# Swapping side chains on a minibinder for a glutaredoxin family protein

The target is a glutaredoxin family protein from Actinomycetota.

Target sequence: MSHRCGDRRRPAAFGNGQSEQGSPAPVSRGDVALSARVILIGKPGCHLCDVAREVVETVCAQTDNEWIELSLNDDPRLAARYADQVPVVLVDGAVHDVFRVNPQRLRAALA

Starting binder sequence: SIVEEIMRRLLEIMRSGDVEAFRRIFERMGNDAAEFERMYREGPEGARRFAEEMAREYSEDDLRSMARFLRRKLEAMRNQ

In silico complex, binder last:
């Protein structure tokens, strides 16, 4: 049995939560952002965004998909479009879920 | 109250008669199909129960955002 088929030492992950020891995976930067099917849009101090992030991270790891997170604070265009809806999960550029993320529906959308 | 506003928006969407649009809006808020079916079957009582459950789980600012979201969806349904 191979030890890490499909696993590159550390799961492809952003710099939060996944690597207590290793550095966060840089994979999610420029290259992953261009190929990431899932985008989480949130804001600071948002409990619902923290809950959504855990779901997105888990489902994307299970389905071998990359994801990125964007903040309303970083881009006024995001704030104009999504302020009343955060957290927002986009799949392939389309709004998938708002406020809460259903893990089964997200998994199905990525299948 | 914000609970009454959310309940009212849900009822207005329900009364639009477009069941599939209502299901899509409700499920997009992270709810599953069984929750939709129960709320829809219960009518005003289901809408009230949902709004009260949201009020237990969310801050007042979040609830106001949800109410505005529902209003925008209702307006979109009327303009289609």
């Amino acid at each position: 049995m191979s030890h890490r088929c499909g696993d590159r030492r550390r799961p492809a992950a952003f710099g939060n939560g996944q690597s207590e020891q290793g550095s966060p995976a840089p994979v999610s930067r420029g290259d992953v952002a261009l190929s990431a099917r899932v985008i989480l849009i949130g804001k600071p101090g948002c409990h619902l965004c923290d809950v959504a992030r855990e779901v997105v991270e888990t489902v994307c790891a299970q389905t071998d998909n990359e994801w990125i997170e964007l903040s309303l604070n970083d881009d006024p265009r995001l704030a104009a479009r999504y302020a009343d809806q955060v957290p927002v999960v986009l799949v392939d550029g389309a709004v998938h879920d708002v406020f809460r993320v259903n893990p089964q529906r997200l998994r199905a959308a990525l299948a | 109250s914000i609970v009454e506003e959310i309940m009212r928006r849900l009822l207005e969407i329900m009364r639009s008669g477009d069941v599939e649009a209502f299901r899509r809006i409700f499920e997009r808020m992270g709810n599953d199909a069984a929750e939709f079916e129960r709320m829809y079957r219960e009518g005003p009582e289901g809408a009230r129960r949902f709004a009260e459950e949201m009020a237990r789980e969310y801050s007042e600012d979040d609830l106001r955002s949800m109410a505005r979201f529902l209003r925008r969806k209702l307006e979109a349904m009327r303009n289609q």

All structures and effects on binding described here are predicted by a computer model, and none is a laboratory measurement.

## 1. Mutant D32E, F69E

With D32E and F69E, computed binding goes down. The binder's Phe69, in helix 5, rests against target Gln85, Val98 and Phe99, while its loop residue Asp32 only grazes target Asn102. The mutant cannot be placed reliably on the target. A charge in place of a ring on a largely nonpolar patch is the likelier cause, though the swaps are not tested separately. The starting sequence remains the working design.

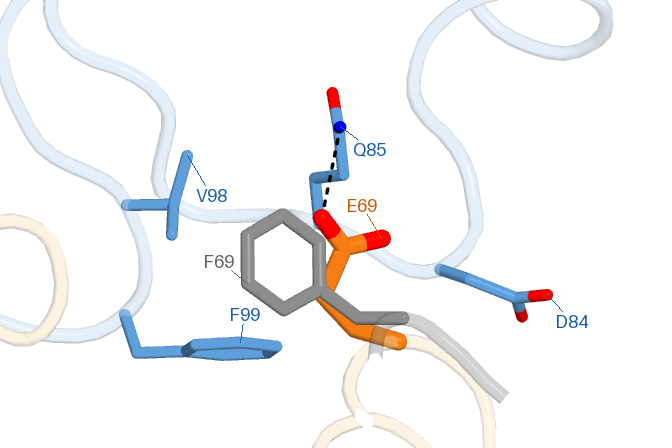
F69E beside target Asp84, Gln85, Val98 and Phe99, with the old side chain gray, the new one orange and target residues blue. Only one of the repeated predictions is pictured each time, with dashes for its possible hydrogen bonds; the text counts only contacts that most of the models share.

## 2. Mutant R28L

R28L leaves computed binding about level. Arg28, in binder helix 2, lies against target Val95, Asp97 and Val98, and its backbone hydrogen-bonds to that of Val98. Leucine keeps the Val95 contact and the backbone bond, which suggests that arginine's charge and reach add little. The swap is not kept.

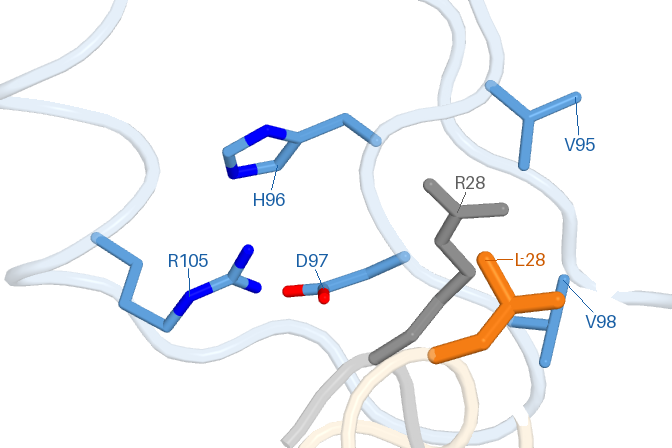
R28L next to target Val95 through Val98 and Arg105.

## 3. Mutant R28Y

Computed binding goes down with R28Y. Where the binder's Arg28 sat along the target strand holding Val98, the model now finds no dependable arrangement. A large, rigid ring may fit poorly where two backbones must approach closely. Arg28 stays.

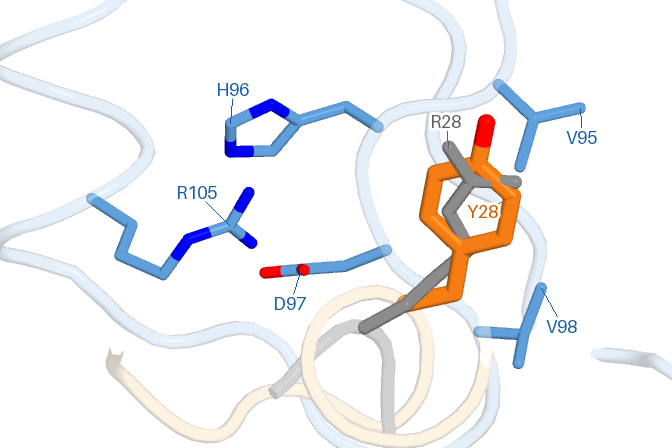
R28Y with target Val95 through Val98 and Arg105.

## 4. Mutant E27K

E27K makes little difference to computed binding. Glu27, in binder helix 2, only brushes target Asp97 and Arg105. Lysine lies against Arg105, bringing two positive charges together, so added contact and repulsion may roughly cancel. The working design keeps Glu27.

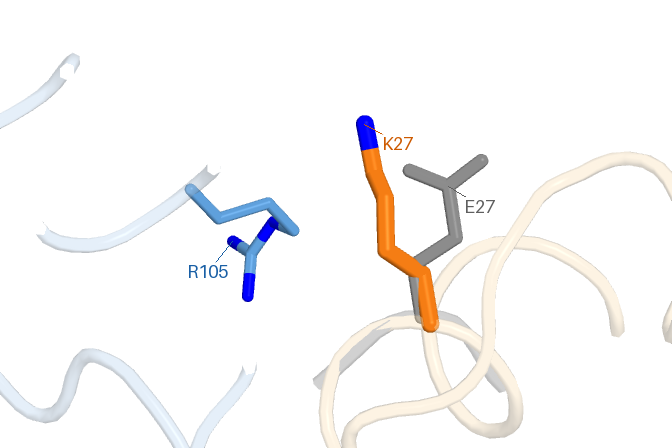
E27K beside target Arg105.

## 5. Mutant M66Y

Under M66Y, computed binding goes down. Met66, in binder helix 5, nestles against target Phe99, and with tyrosine the complex becomes uncertain. Flexible methionine can probably mold itself to the Phe99 ring in a way that a second ring cannot. The swap is dropped.

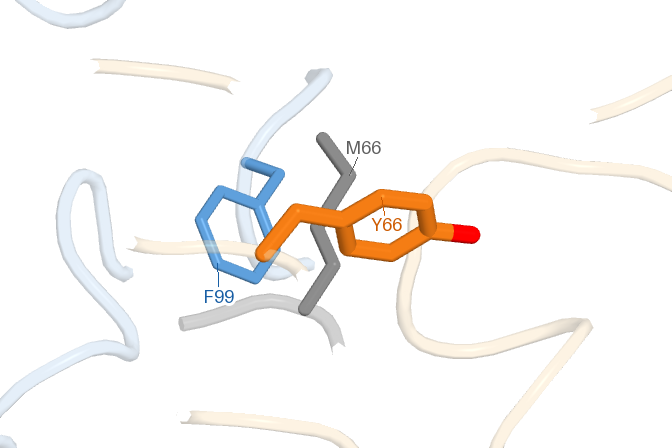
M66Y beside target Phe99.

## 6. Mutant E27W, R28L

Pairing E27W with R28L holds computed binding roughly steady. The binder's Trp27 leans on target Arg105 and forms a backbone hydrogen bond to it, where glutamate had hardly any contact. Leu28 again keeps the Val95 contact and the backbone bond to Val98. Since R28L alone is also neutral, tryptophan seems to add little, and neither swap is adopted.

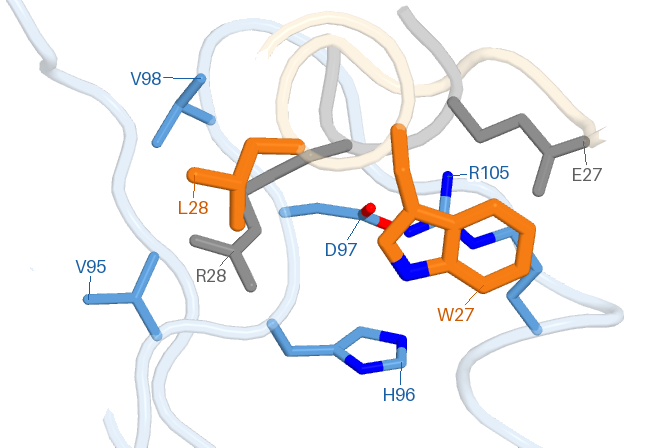
E27W and R28L with target Val95 through Val98 and Arg105.

## 7. Mutant F69Y

With F69Y, computed binding goes up sharply. The binder's Tyr69 covers the same target residues as phenylalanine: Gln85, Val98 and Phe99. Elsewhere, binder Glu27 and Gly30 gain backbone hydrogen bonds to target Arg105 and Asn102, while Arg28 eases away from target Asp97 and Arg72 sits less snugly on target Asp84.

Tyrosine preserves the ring and adds a hydroxyl, which may suit a patch bordered by polar Gln85. No hydrogen bond from that hydroxyl appears, however, so a small reseating of the binder may be behind the gain. This mutant becomes the working design.

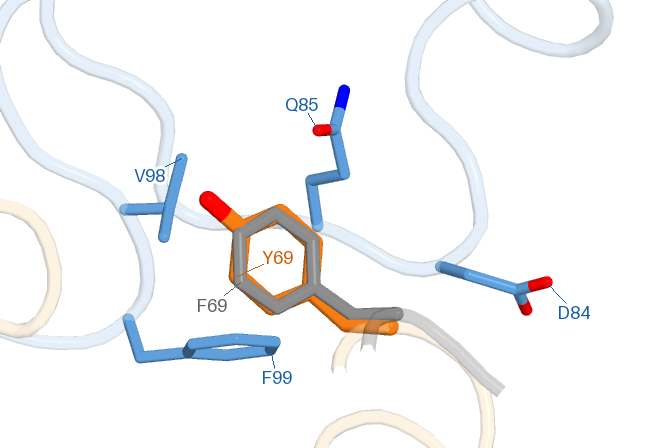
F69Y among target Asp84, Gln85, Val98 and Phe99.

## 8. Mutant R28S, M66R

R28S and M66R send computed binding down steeply. Beforehand, binder Arg28 makes its backbone bond to target Val98 and Met66 touches target Phe99; afterward, no trustworthy complex emerges. Arginine may bring an unwelcome charge to Phe99, and serine may steady helix 2 less well, but their shares are unknown. Both are discarded.

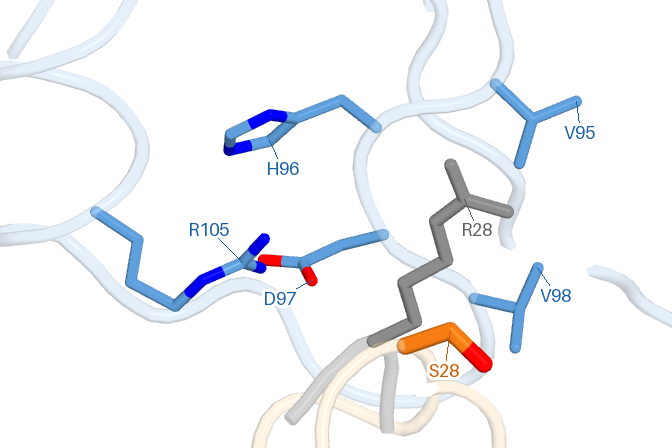
R28S near target Val95 through Val98 and Arg105.

## 9. Mutant I6V, E53R

Computed binding goes up with I6V and E53R. Neither position 6, in binder helix 1, nor position 53, in helix 4, contacts the target consistently before or after, and binder Gly30 actually loses its bond to target Asn102. The contacts do not explain the gain, which might arise within the binder's own fold. Both swaps enter the working design.

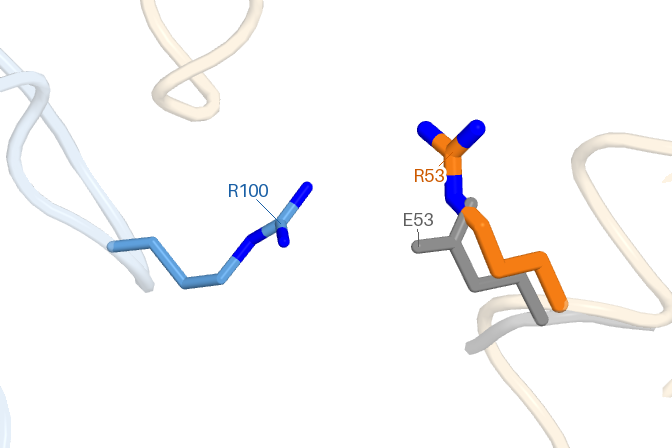
E53R shown with target Arg100.

## 10. Mutant R28E, R68K

Together, R28E and R68K bring computed binding down a long way. The binder's Glu28 keeps the backbone bond to target Val98 and touches Val95. In helix 5, Lys68 preserves arginine's contact and salt bridge with target Asp84. Binder Glu27 even gains a salt bridge to target Arg105, although Ser65 slips off Asp84.

So little is lost that the contacts hardly account for the drop. Glutamate may be uncomfortable near the target's acidic Asp97, or lysine may hold Asp84 less well. Neither swap is kept.

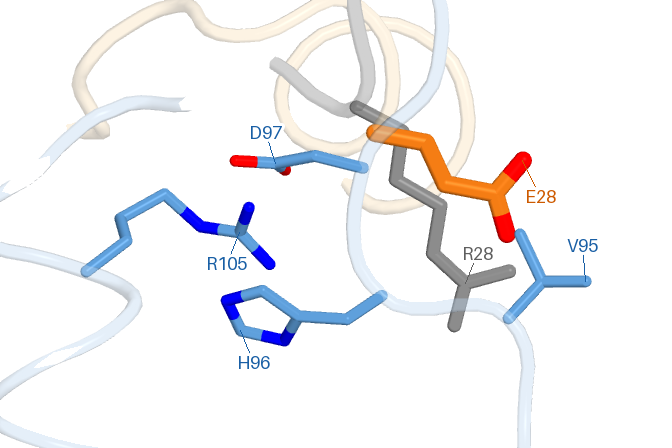
R28E with target Val95, His96, Asp97 and Arg105.

## 11. Mutant M54A, Y58M

For M54A with Y58M, computed binding goes up. Position 54, in binder helix 4, has no lasting target contact either way. The binder's loop residue Tyr58 touched target Leu48, Phe99 and Arg100 and hydrogen-bonded to Arg100, whereas methionine touches only Leu48, a natural nonpolar partner.

Meanwhile, binder Met29 and Gly30 gain backbone hydrogen bonds to target Arg100 and Asn102. Slimmer side chains may let this stretch settle against the target loop, though neither swap can be credited alone. Both join the working design.

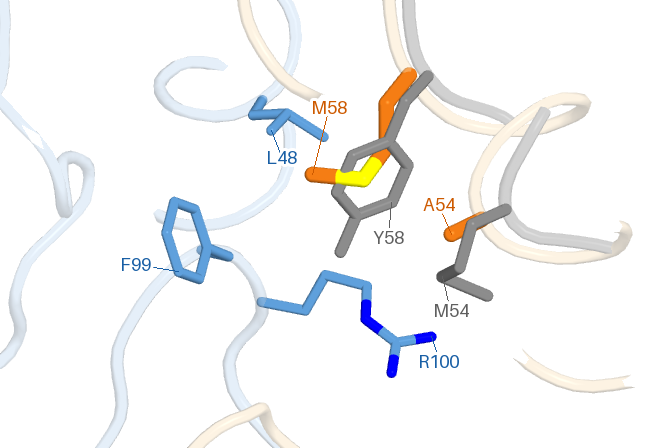
Y58M and M54A with target Leu48, Phe99 and Arg100.

## 12. Mutant N31V

N31V drives computed binding down heavily. Asn31, in the binder loop after helix 2, hydrogen-bonds to target Arg100, while valine makes no regular contact. The neighboring backbone bonds, from Met29 to Arg100 and Gly30 to Asn102, vanish too. Binder Arg53, which had been near Arg100, moves away, and Arg28 comes near the like-charged target Arg105.

Asparagine readily adopts turn shapes that branched valine resists, so the swap probably distorts the loop as well as removing a polar group. Asn31 stays.

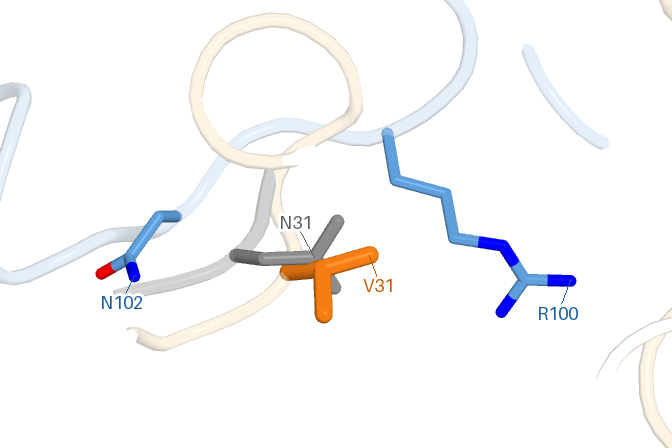
N31V beside target Arg100 and Asn102.

## 13. Mutant E27S, R28E

Computed binding goes down when E27S accompanies R28E. The binder's Ser27 keeps the backbone bond to target Arg105 but lacks the salt bridge that Glu27 makes in the working design. Glu28 retains the backbone bond to target Val98, and binder Met29 loses touch with target Phe99. This second decline with Glu28 casts suspicion on the acid, without isolating it. The working design is unchanged.

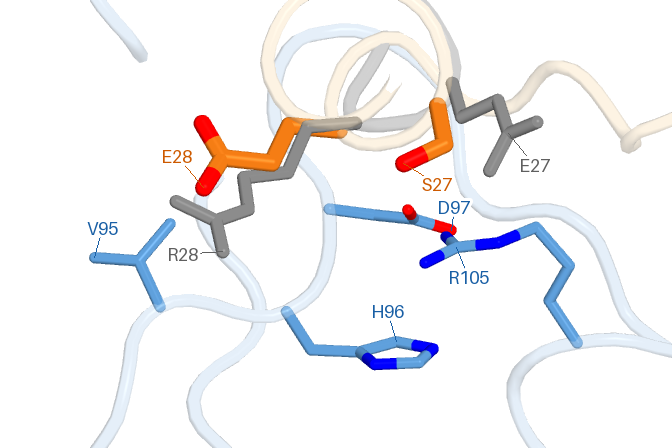
R28E and E27S with target Val95, His96, Asp97 and Arg105.

## 14. Mutant R28W, D32N

With R28W and D32N, computed binding goes down drastically. Binder Arg28 had its backbone bond to target Val98, and Asp32 skimmed target Asn102 and Arg105, but the mutant has no well-defined position. Tryptophan's bulk is a plausible culprit given the result for R28Y, although losing the charge of Asp32 may contribute. Both swaps are set aside.

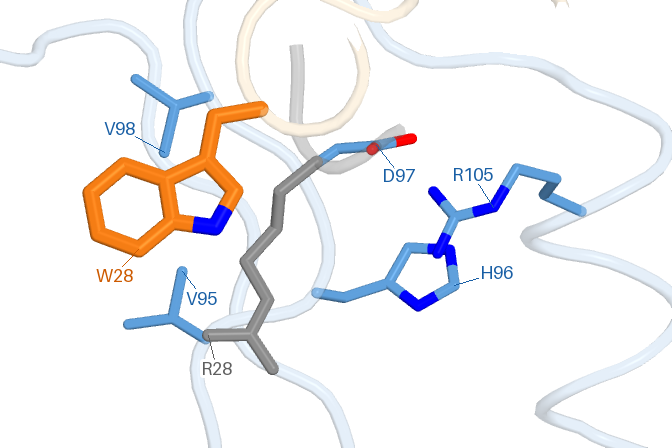
R28W near target Val95 through Val98 and Arg105.

## 15. Mutant R28H

Computed binding scarcely moves with R28H. The binder's His28 makes the same backbone bond to target Val98 as arginine. Its ring is smaller than that of tyrosine or tryptophan, consistent with a position that limits broad side chains but needs no positive charge. The working design keeps Arg28.

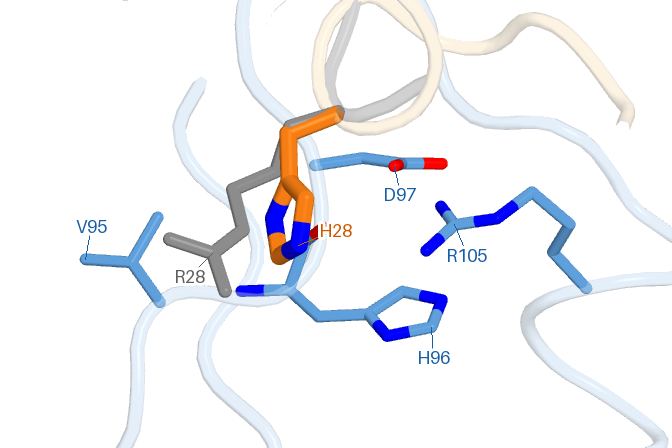
R28H with target Val95, His96, Asp97 and Arg105.

## 16. Mutant M66Y, Y69F

M66Y plus Y69F takes computed binding far down. The binder's Tyr66 still meets target Phe99, and Phe69 still covers Gln85, Val98 and Phe99. However, binder Met29 and Gly30 lose their backbone bonds to target Arg100 and Asn102, hinting that changes in helix 5 affect how the loop sits. Earlier single swaps favor both Met66 and Tyr69, so each change probably costs something. Neither is kept.

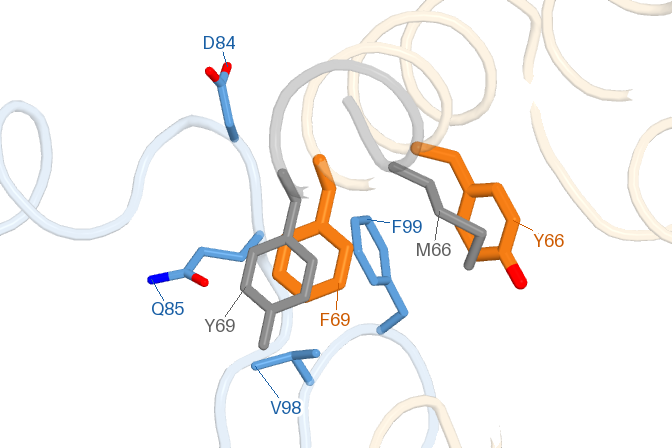
Y69F and M66Y with target Asp84, Gln85, Val98 and Phe99.

## 17. Mutant R28D, D32R

After R28D and D32R, computed binding goes down markedly. The binder's Asp28 keeps the backbone bond to target Val98 and adds a salt bridge to Arg105. Arg32, like the aspartate before it, only grazes target Asn102, and it no longer brushes Arg105. Binder Gly30 loses its bond to Asn102, and Arg53 moves away from target Arg100. The new salt bridge does not rescue the pair, and either charge reversal could be responsible. Both are dropped.

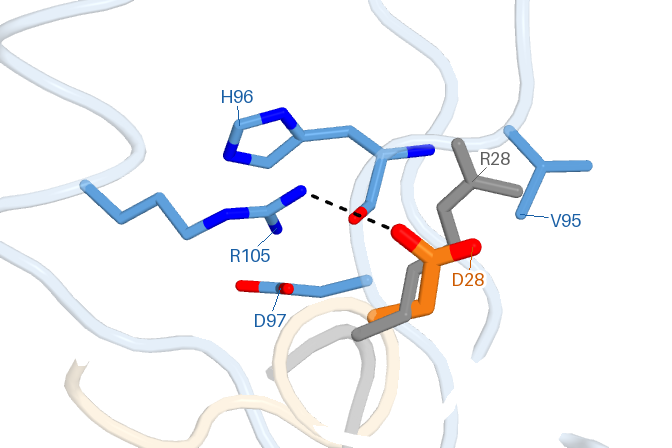
R28D with target Val95, His96, Asp97 and Arg105.

## 18. Mutant E27Q, E35A

E27Q and E35A leave computed binding essentially unchanged. The binder's Gln27 keeps the backbone bond to target Arg105 without the salt bridge, and Ala35, in helix 3, gives up a faint contact with target Asn102. Binder Met29 and Asn31 also lose their hydrogen bonds to target Arg100, while Arg53 drifts from it.

These bonds therefore seem individually dispensable, which suggests that N31V does its damage more through loop shape than through one lost bond. The swaps are not adopted.

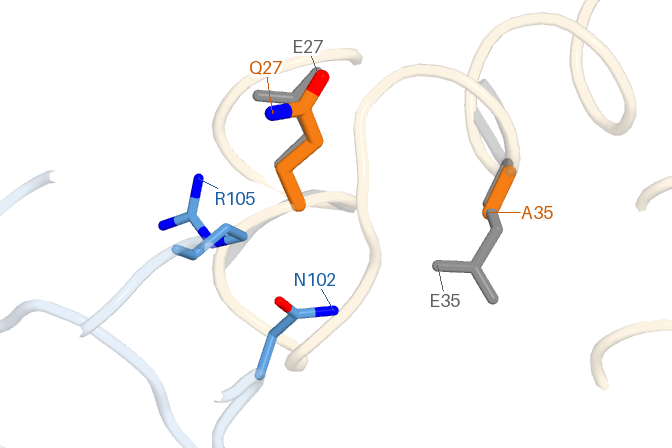
E27Q and E35A with target Asn102 and Arg105.

## The final design

The best design is the one from mutant 11, carrying I6V, E53R, M54A, Y58M and F69Y. Its computed binding is far above that of the start, and its interface is predicted with confidence.

Final binder sequence: SIVEEVMRRLLEIMRSGDVEAFRRIFERMGNDAAEFERMYREGPEGARRFAERAAREMSEDDLRSMARYLRRKLEAMRNQ

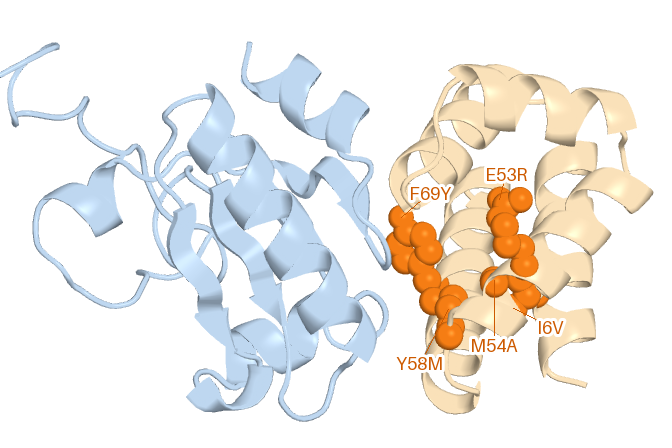
The whole final complex, with the target pale blue, the binder pale orange and side chains that differ from the start as orange spheres.

## What this target wants from a binder

The predictions favor nonpolar coverage of target Val98 and Phe99. Tyrosine is the best residue tried at binder position 69, and flexible methionine at 66, with Met29 also touching Phe99. Target Leu48 is met by binder Asp62 and Met58, the latter favored in combination with Ala54. Around this center, binder Arg68 and Arg72 pair with target Asp84, and Glu57 with target Arg100.

Binder residues 27 to 31 follow the target from Val98 to Arg105, largely through backbone hydrogen bonds. The predictions favor asparagine at 31, accept varied side chains at 27, and tolerate arginine, leucine or histidine at 28.

They disfavor tyrosine at 66, valine at 31 and large rings at 28. Acids at 28 and charges at 66 or 69 also look best avoided, although those appear only alongside other swaps.